# Designing a helical minibinder for an Amphi-Trp domain-containing protein

The surface to cover on this Amphi-Trp domain-containing protein has two parts: one face of a helix, where acidic and hydrophobic side chains mix, and a neighbouring set of strands bearing tyrosines and basic residues. The 80-residue binder meets it with two helices. Every structure here is a model, and computation alone decides whether an edit helps, harms or maintains binding.

Target sequence: MNRPTLPEEIPQYIADGLNRQDSDALHAIAAYAEELAEYQEAKVKAELEEDEEIVREESYEDPDRPDDVPGKACVTIKEINDNKYYYYQWRDGSRIKSKYKAPVSPSE

Starting binder: SNEDKLSTKEMAELGHLARLAIMAMRMAKRDGDSRLVDKALDKFFNLTQSYVDRGIMSESAMSDLQRRLLDILRAIEEAQ

This is the structural model for those sequences.
Amino acid sequence: MNRPTLPEEIPQYIADGLNRQDSDALHAIAAYAEELAEYQEAKVKAELEEDEEIVREESYEDPDRPDDVPGKACVTIKEINDNKYYYYQWRDGSRIKSKYKAPVSPSE
Amino acid sequence: SNEDKLSTKEMAELGHLARLAIMAMRMAKRDGDSRLVDKALDKFFNLTQSYVDRGIMSESAMSDLQRRLLDILRAIEEAQ
């Protein structure tokens, strides 16, 4: 019977900790590690998708719209480090483009 | 010199988005779905463009940062 090969992604100090555990603890660690990984991935997905809240479908009637922003651009709210910002966002061919518009007022 | 005028907070914003892009690339390698990578890149590119528009980052610094992030993601994609 061969000892499992340590994956490159796992630092040695983690492997050393695992090697000190009995089989019941290792099963618990495996279950927890899977849950933690799913939690971290869910946070990544949530942050990347949450910041696409659309507050206006188009900007044709926006008097402040810059000349390089098309009227079809929507206005979204993006959150960066607990601060919220308005952005114009539109598709330009295969890319999605954005341009900063204004901060979301914290006094509201 | 004419270096960027970014605050500690703005540098942290860039670092955060870069880390999100890196995590999204690793997830995309496993799952075969690059949609989150595209979203993360758009956020990073838009943030750097917003700094240029506000006068706190040069166009050349923006291009350099974007290229460096793309190089990192390519390295992750090509790793075994």
């Amino acid at each position: 019977m061969n000892r499992p090969t340590l994956p490159e992604e796992i630092p040695q100090y983690i492997a050393d900790g695992l090697n000190r555990q009995d089989s019941d603890a290792l099963h618990a660690i495996a279950a927890y590690a899977e849950e933690l990984a799913e939690y971290q991935e869910a946070k990544v997905k949530a942050e990347l998708e949450e910041d696409e809240e659309i507050v206006r479908e188009e900007s044709y009637e926006d008097p402040d719209r810059p000349d390089d922003v098309p009227g079809k651009a929507c206005v979204t709210i993006k959150e960066i480090n607990d601060n919220k910002y308005y952005y114009y966002q539109w598709r330009d061919g295969s890319r999605i483009k954005s341009k900063y518009k204004a901060p979301v007022s914290p006094s509201e | 010199s004419n270096e960027d005028k970014l605050s500690t907070k703005e540098m942290a914003e860039l670092g955060h988005l870069a880390r999100l892009a890196i995590m999204a690339m690793r997830m995309a390698k496993r799952d075969g779905d690059s949609r989150l990578v595209d979203k993360a890149l758009d956020k990073f590119f838009n943030l750097t463009q917003s700094y240029v528009d506000r006068g706190i980052m040069s166009e050349s610094a923006m291009s350099d940062l974007q290229r460096r992030l793309l190089d990192i993601l390519r390295a992750i994609e090509e790793a075994q």

At the outset, binder L20, M23 and M27 on helix 1 lie against target V44, while L36 and A40 on helix 2 cover target L48. Farther along, helix 2 reaches the strands. Each mutant is built on the running best, initially the starting binder.

## The target helix and its flanks

R30K, K39R and S50N vs. the running best: predicted advantage to the mutant. Binder K30 keeps the salt bridge to target E41. Where K39 only grazed target L48, R39 lies against it, hydrogen bonds to its backbone and pairs with E52, as arginine's long reach and multiple donors allow. Binder position 50 trades target Y100 for Y85. The arginine is a plausible source of the gain, though it is not tested alone. All three edits carry forward.

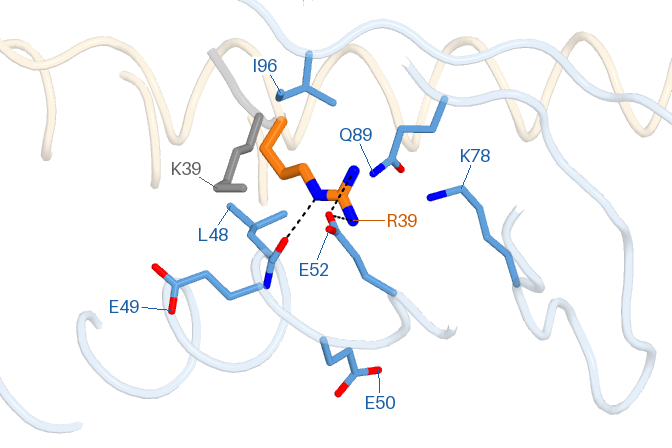
Binder K39R near target L48, E50 and E52, with the old side chain gray, the new one orange and target residues blue. Only one of the repeated predictions is pictured each time, with dashes for its possible hydrogen bonds; the text goes by what most predictions agree on, which may be fewer bonds.

The E10Y, R35S and R39Y edits sharply compromise predicted affinity. Binder E10 and R35 had only marginal contacts, but R39 was engaging target L48 and E52, and tyrosine cannot replace its charge. That loss is a reasonable suspect, although the mutant cannot be placed reliably enough to check.

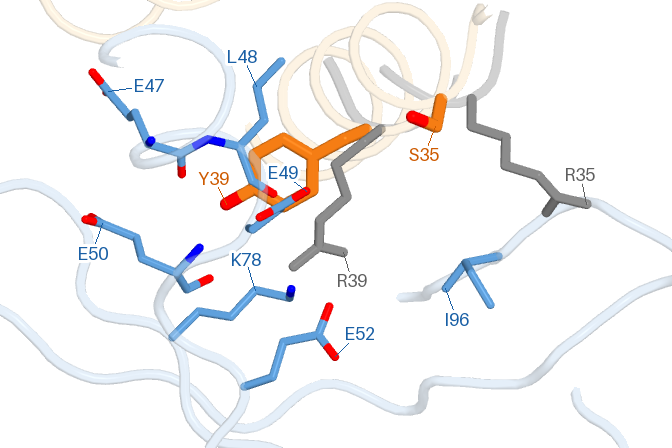
Binder R39Y and R35S, overlaid on the earlier design's placement, near target L48, E49 and E52.

Relative to the running best, L36M, D38E and A40V weaken the modelled association. Binder L36 was resting on target K45 and L48, A40 on L48, and D38 just brushing R95. A branched valine might crowd L48, but with no trustworthy model of the complex, that remains a guess.

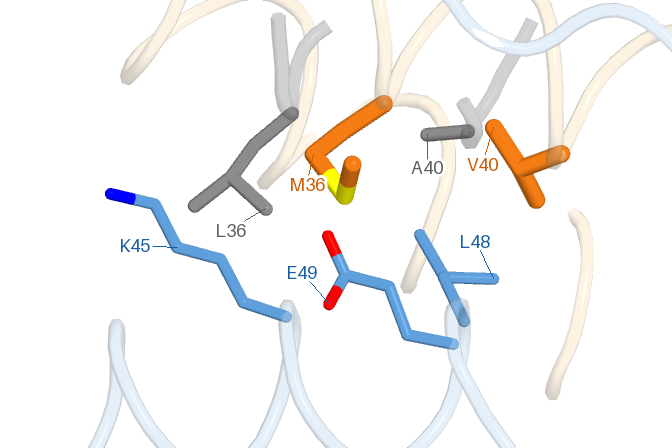
Binder L36M and A40V beside target K45, L48 and E49.

## The strands and the edges of the site

The N50A and R54L mutant is predicted to perform far better than the running best. On helix 2, binder N50 and R54 both touched target Y85. Now A50 sits against Y87, and L54 against I80 and Y85. Nonpolar side chains probably suit this patch because they can be buried without stranding polar groups. Elsewhere, binder E10 gains a hydrogen bond to target N81, and R39 a salt bridge to D51. The pair shares the credit and joins the running best.

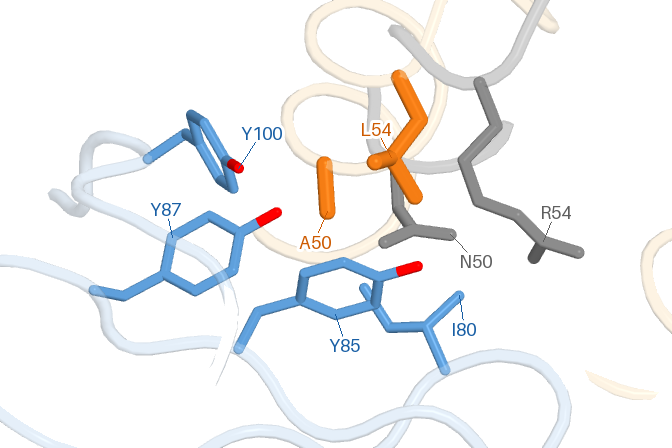
Binder N50A and R54L among target I80, Y85, Y87 and Y100.

The K9V and K30S mutant is expected to bind worse. Both edits remove salt bridges from helix 1: binder K9 to target D82, and K30 to E41. Valine only skims N81, and serine finds no lasting partner. Losing these charge pairs likely explains the drop, though their shares are unknown.

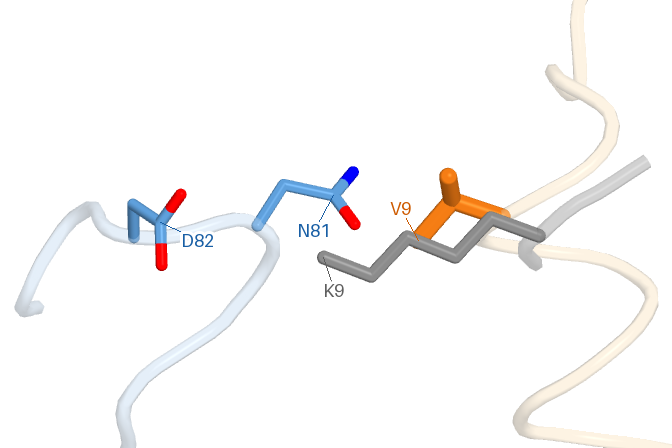
Binder K9V near target N81 and D82.

## Around target R95 and the rim

Against the running best, E10F and D42E are predicted to leave a much poorer binder. F10 gives up the hydrogen bond to target N81 and settles on nothing else. Binder D42, on helix 2, had a salt bridge to target R95 and a hydrogen bond to the I96 backbone, whereas E42 merely leans on I96. Binder N46 also loses its bond to that backbone.

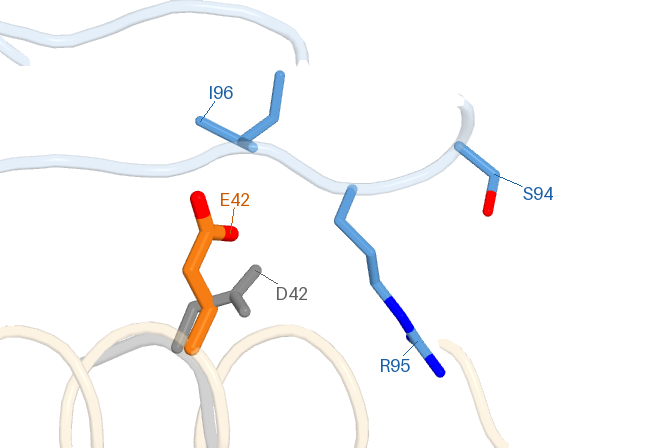
Binder D42E beside target S94, R95 and I96.

L41E and D53L vs. the running best: the computed advantage stays with the running best. Binder E41 turns a simple contact with target R95 into a salt bridge, and L53 touches Y100 as D53 did. However, binder D42 loses its hold on R95 and I96. The new acid may compete for the arginine, so the added bridge need not be a net gain.

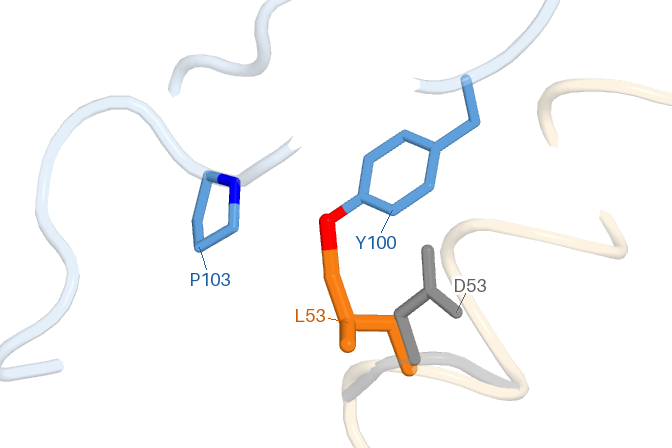
Binder D53L near target Y100 and P103, with the old binder overlaid on the new placement.

D42E alone lowers predicted affinity. The charge is the same, yet the R95 bridge and the I96 backbone bonds from binder positions 42 and 46 disappear again. One extra methylene apparently misplaces the carboxylate. The drop is smaller than with E10F included, suggesting that the phenylalanine carried its own cost.

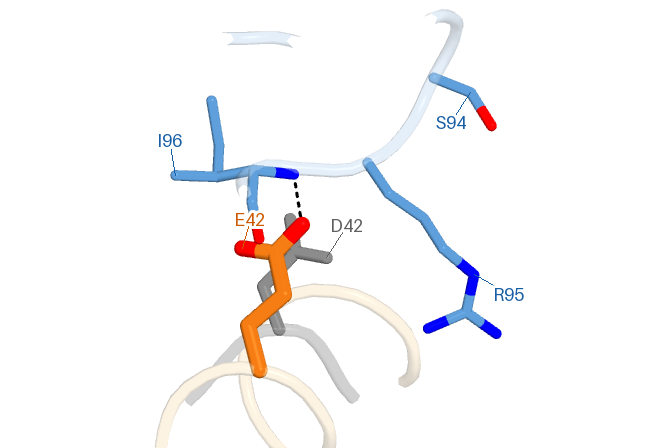
Binder D42E as a lone edit, with target S94, R95 and I96.

Relative to the running best, M27K leaves the modelled association essentially unaltered. On helix 1, methionine touched target E41 and V44, while lysine keeps only E41 and forms no salt bridge. This position's contact with V44 seems dispensable, but a tie is not adopted, so M27 stays.

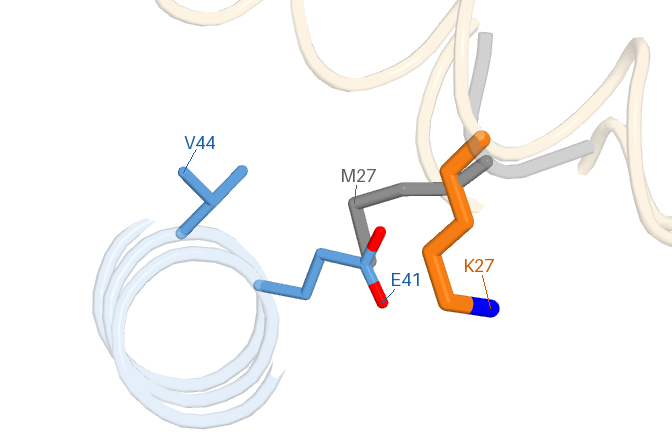
Binder M27K beside target E41 and V44.

The D38E mutant is computed to perform on par with the running best. Either acid forms a salt bridge with target R95, so this spot on helix 2 seems to accommodate extra length better than position 42. D38 is retained.

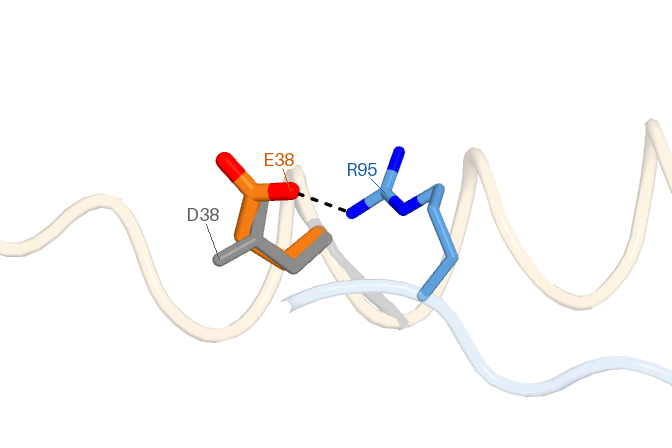
Binder D38E facing target R95.

The R39Y, D42Q and N46Y mutant is predicted to bind far worse. It replaces the polar middle of helix 2, where binder R39 bonded to the backbone of target L48 and E50 and paired with D51, D42 held R95, and both D42 and N46 bonded to the I96 backbone. Dismantling that network probably matters, but no dependable placement emerges to show which loss counts most.

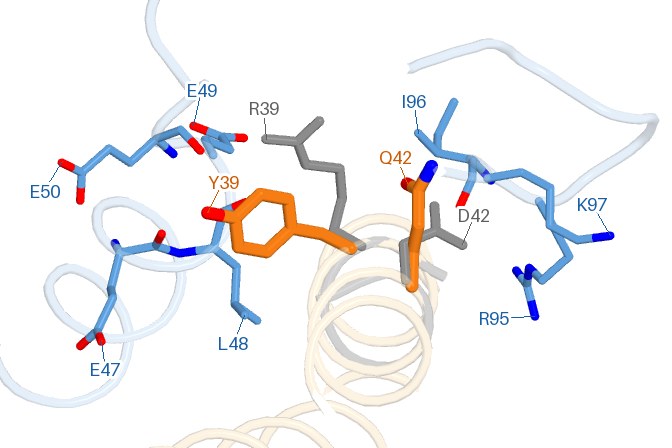
Binder R39Y and D42Q, overlaid on the earlier design's placement, near target L48, E50, R95 and I96.

## Target Y100 and the rest of the helix 2 footprint

Against the running best, Q49R is predicted to make a better binder. Glutamine had no steady partner, whereas arginine lies against target Y100, a good match for a long side chain with a flat, charged tip. The binder also shifts: its S34 bonds to target R95, E13 meets I80, and the K9 backbone bonds to N81, while the K9 bridge to D82 and the E10 bond to N81 go. The gain belongs to this edit, though perhaps partly through the repositioning. R49 carries forward.

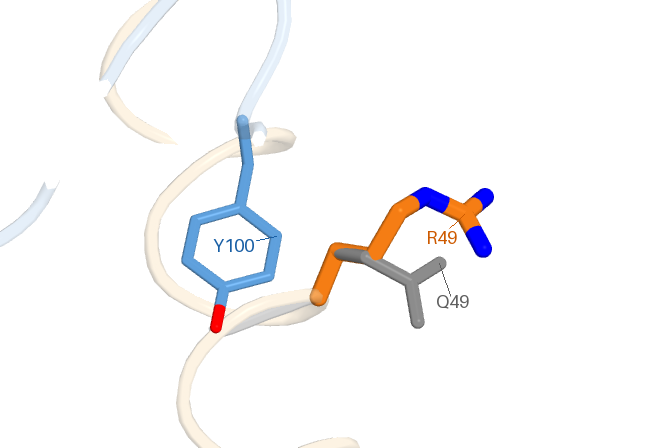
Binder Q49R beside target Y100, with the old binder overlaid on the new placement.

S34A, Y51F and L54F vs. the running best: a large predicted advantage to the running best. In the binder's loop, A34 cannot keep serine's hydrogen bond to target R95. F51 moves against I80, and F54 touches I80, Y85 and Y100, where leucine touched Y85 and P103. Despite this added hydrophobic contact, binder N46 loses its bond to the S98 backbone, so the bulkier ring may be disturbing the fit.

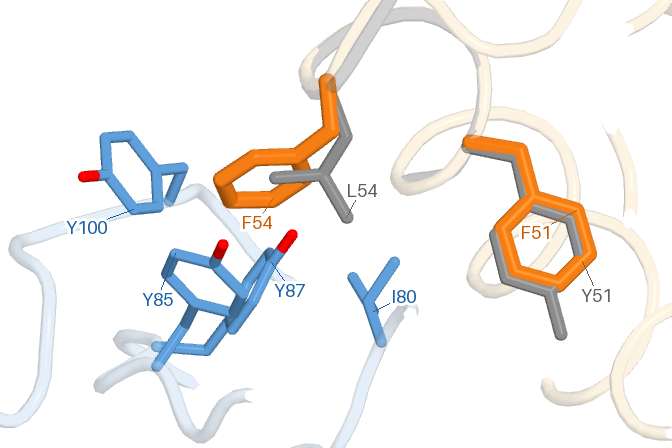
Binder L54F and Y51F among target I80, Y85, Y87 and Y100, with the old binder overlaid on the new placement.

The R35Y, L36Y and A50V edits greatly reduce predicted affinity. Both tyrosines hydrogen bond to target E49, but position 35 leaves S94 and R95 to do so. V50 meets I80 and Y87 instead of Y85 and Y100. The binder shifts and sheds the K9, E13 and S34 contacts that arrived with Q49R, which may outweigh the new bonds.

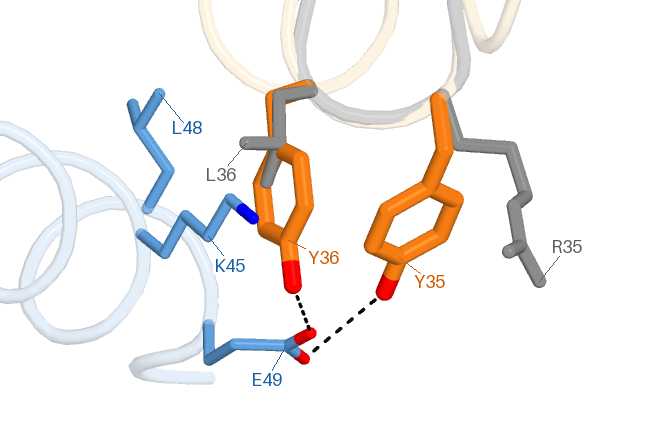
Binder L36Y and R35Y near target K45, L48 and E49, with the old binder overlaid on the new placement.

Relative to the running best, K9R, A50T and D53F markedly weaken the computed association. Position 9 loses its backbone bond to target N81. T50 gains a hydrogen bond to Y87, but F53, though it touches Y100 and P103, cannot bond to Y100 as aspartate did. Binder R49 also leaves Y100, so disruption around that tyrosine is one possible cause.

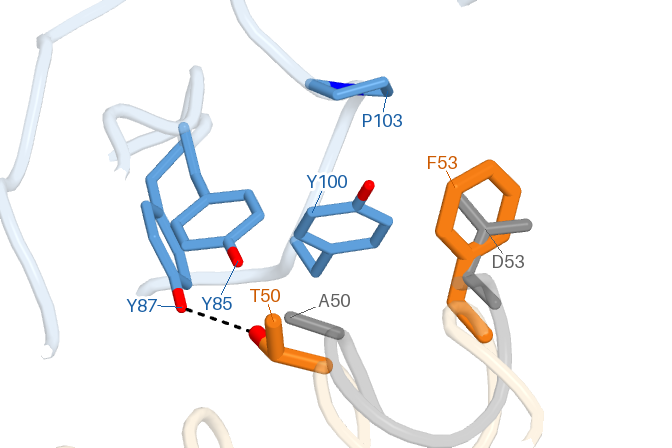
Binder A50T and D53F among target Y85, Y87, Y100 and P103.

The D38E and A50G mutant is expected to perform worse than the running best. G50 gives up alanine's contacts with target Y85 and Y100, and as the binder shifts, E38 fails to keep the R95 bridge. Since D38E was neutral on an earlier design, suspicion falls on glycine, which removes a methyl group and tends to destabilize helices.

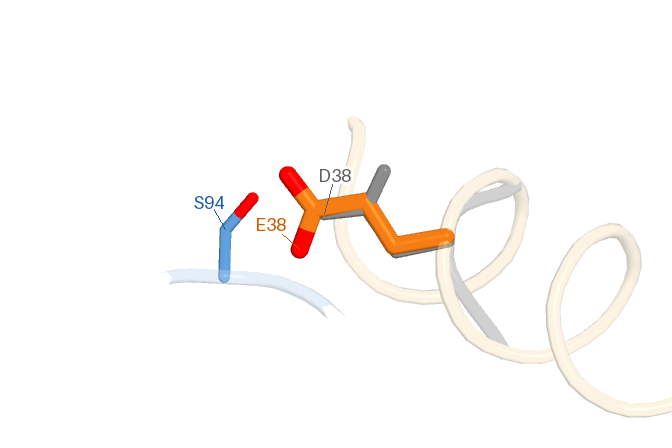
Binder D38E near target S94, with the old binder overlaid on the new placement.

The K9N, R49W and A50V mutant is predicted to bind much worse. N9 loses the backbone bond to target N81, and W49 hardly reaches Y100 despite its size. V50 keeps alanine's partners, Y85 and Y100, so the contacts alone do not implicate it. Losing the arginine may contribute, given its earlier benefit.

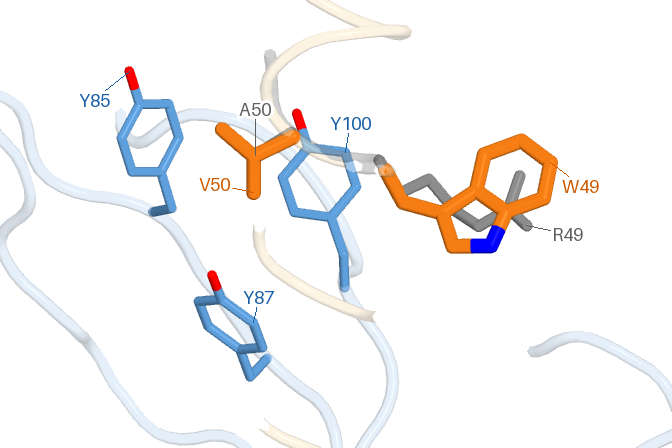
Binder A50V and R49W near target Y85, Y87 and Y100.

## What the target wants

The best design overall is the one reached with Q49R. It carries R30K, K39R, Q49R, S50A and R54L, has a confidently modelled interface, and is predicted to bind far better than the start.

Final binder: SNEDKLSTKEMAELGHLARLAIMAMRMAKKDGDSRLVDRALDKFFNLTRAYVDLGIMSESAMSDLQRRLLDILRAIEEAQ

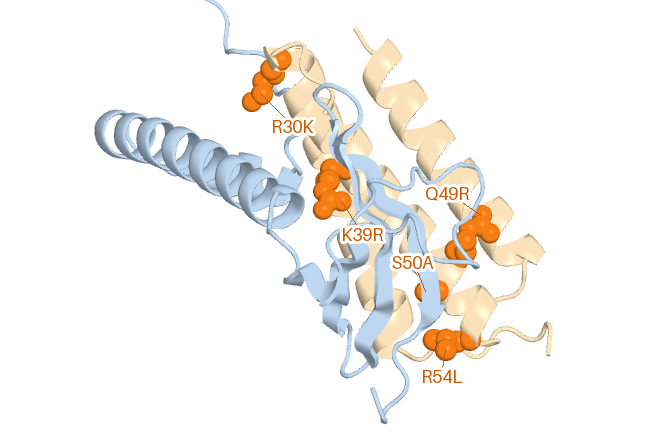
The whole final complex, with the target pale blue, the binder pale orange and side chains that differ from the start as orange spheres.

Along the target helix, the best model covers V44 and L48 with binder L20, M23, L36 and A40, and pairs a positive charge at 30 with E41. In the middle, the predictions favor polar side chains of the right reach: arginine at 39 for the L48 backbone, Q89 and S98, an acid at 38 for R95, and the short D42 and N46, which finally bond to the S98 backbone. Over the target's tyrosines, they favor alanine at 50 and leucine at 54, with arginine at 49 and aspartate at 53 meeting Y100.

The predictions argue against lengthening D42 and against stripping both lysines at 9 and 30. Mutants that brought in new aromatic rings or replaced A50 all fared worse in the models, although those edits always came with others. An added contact is worth little here if it displaces the ones already in place.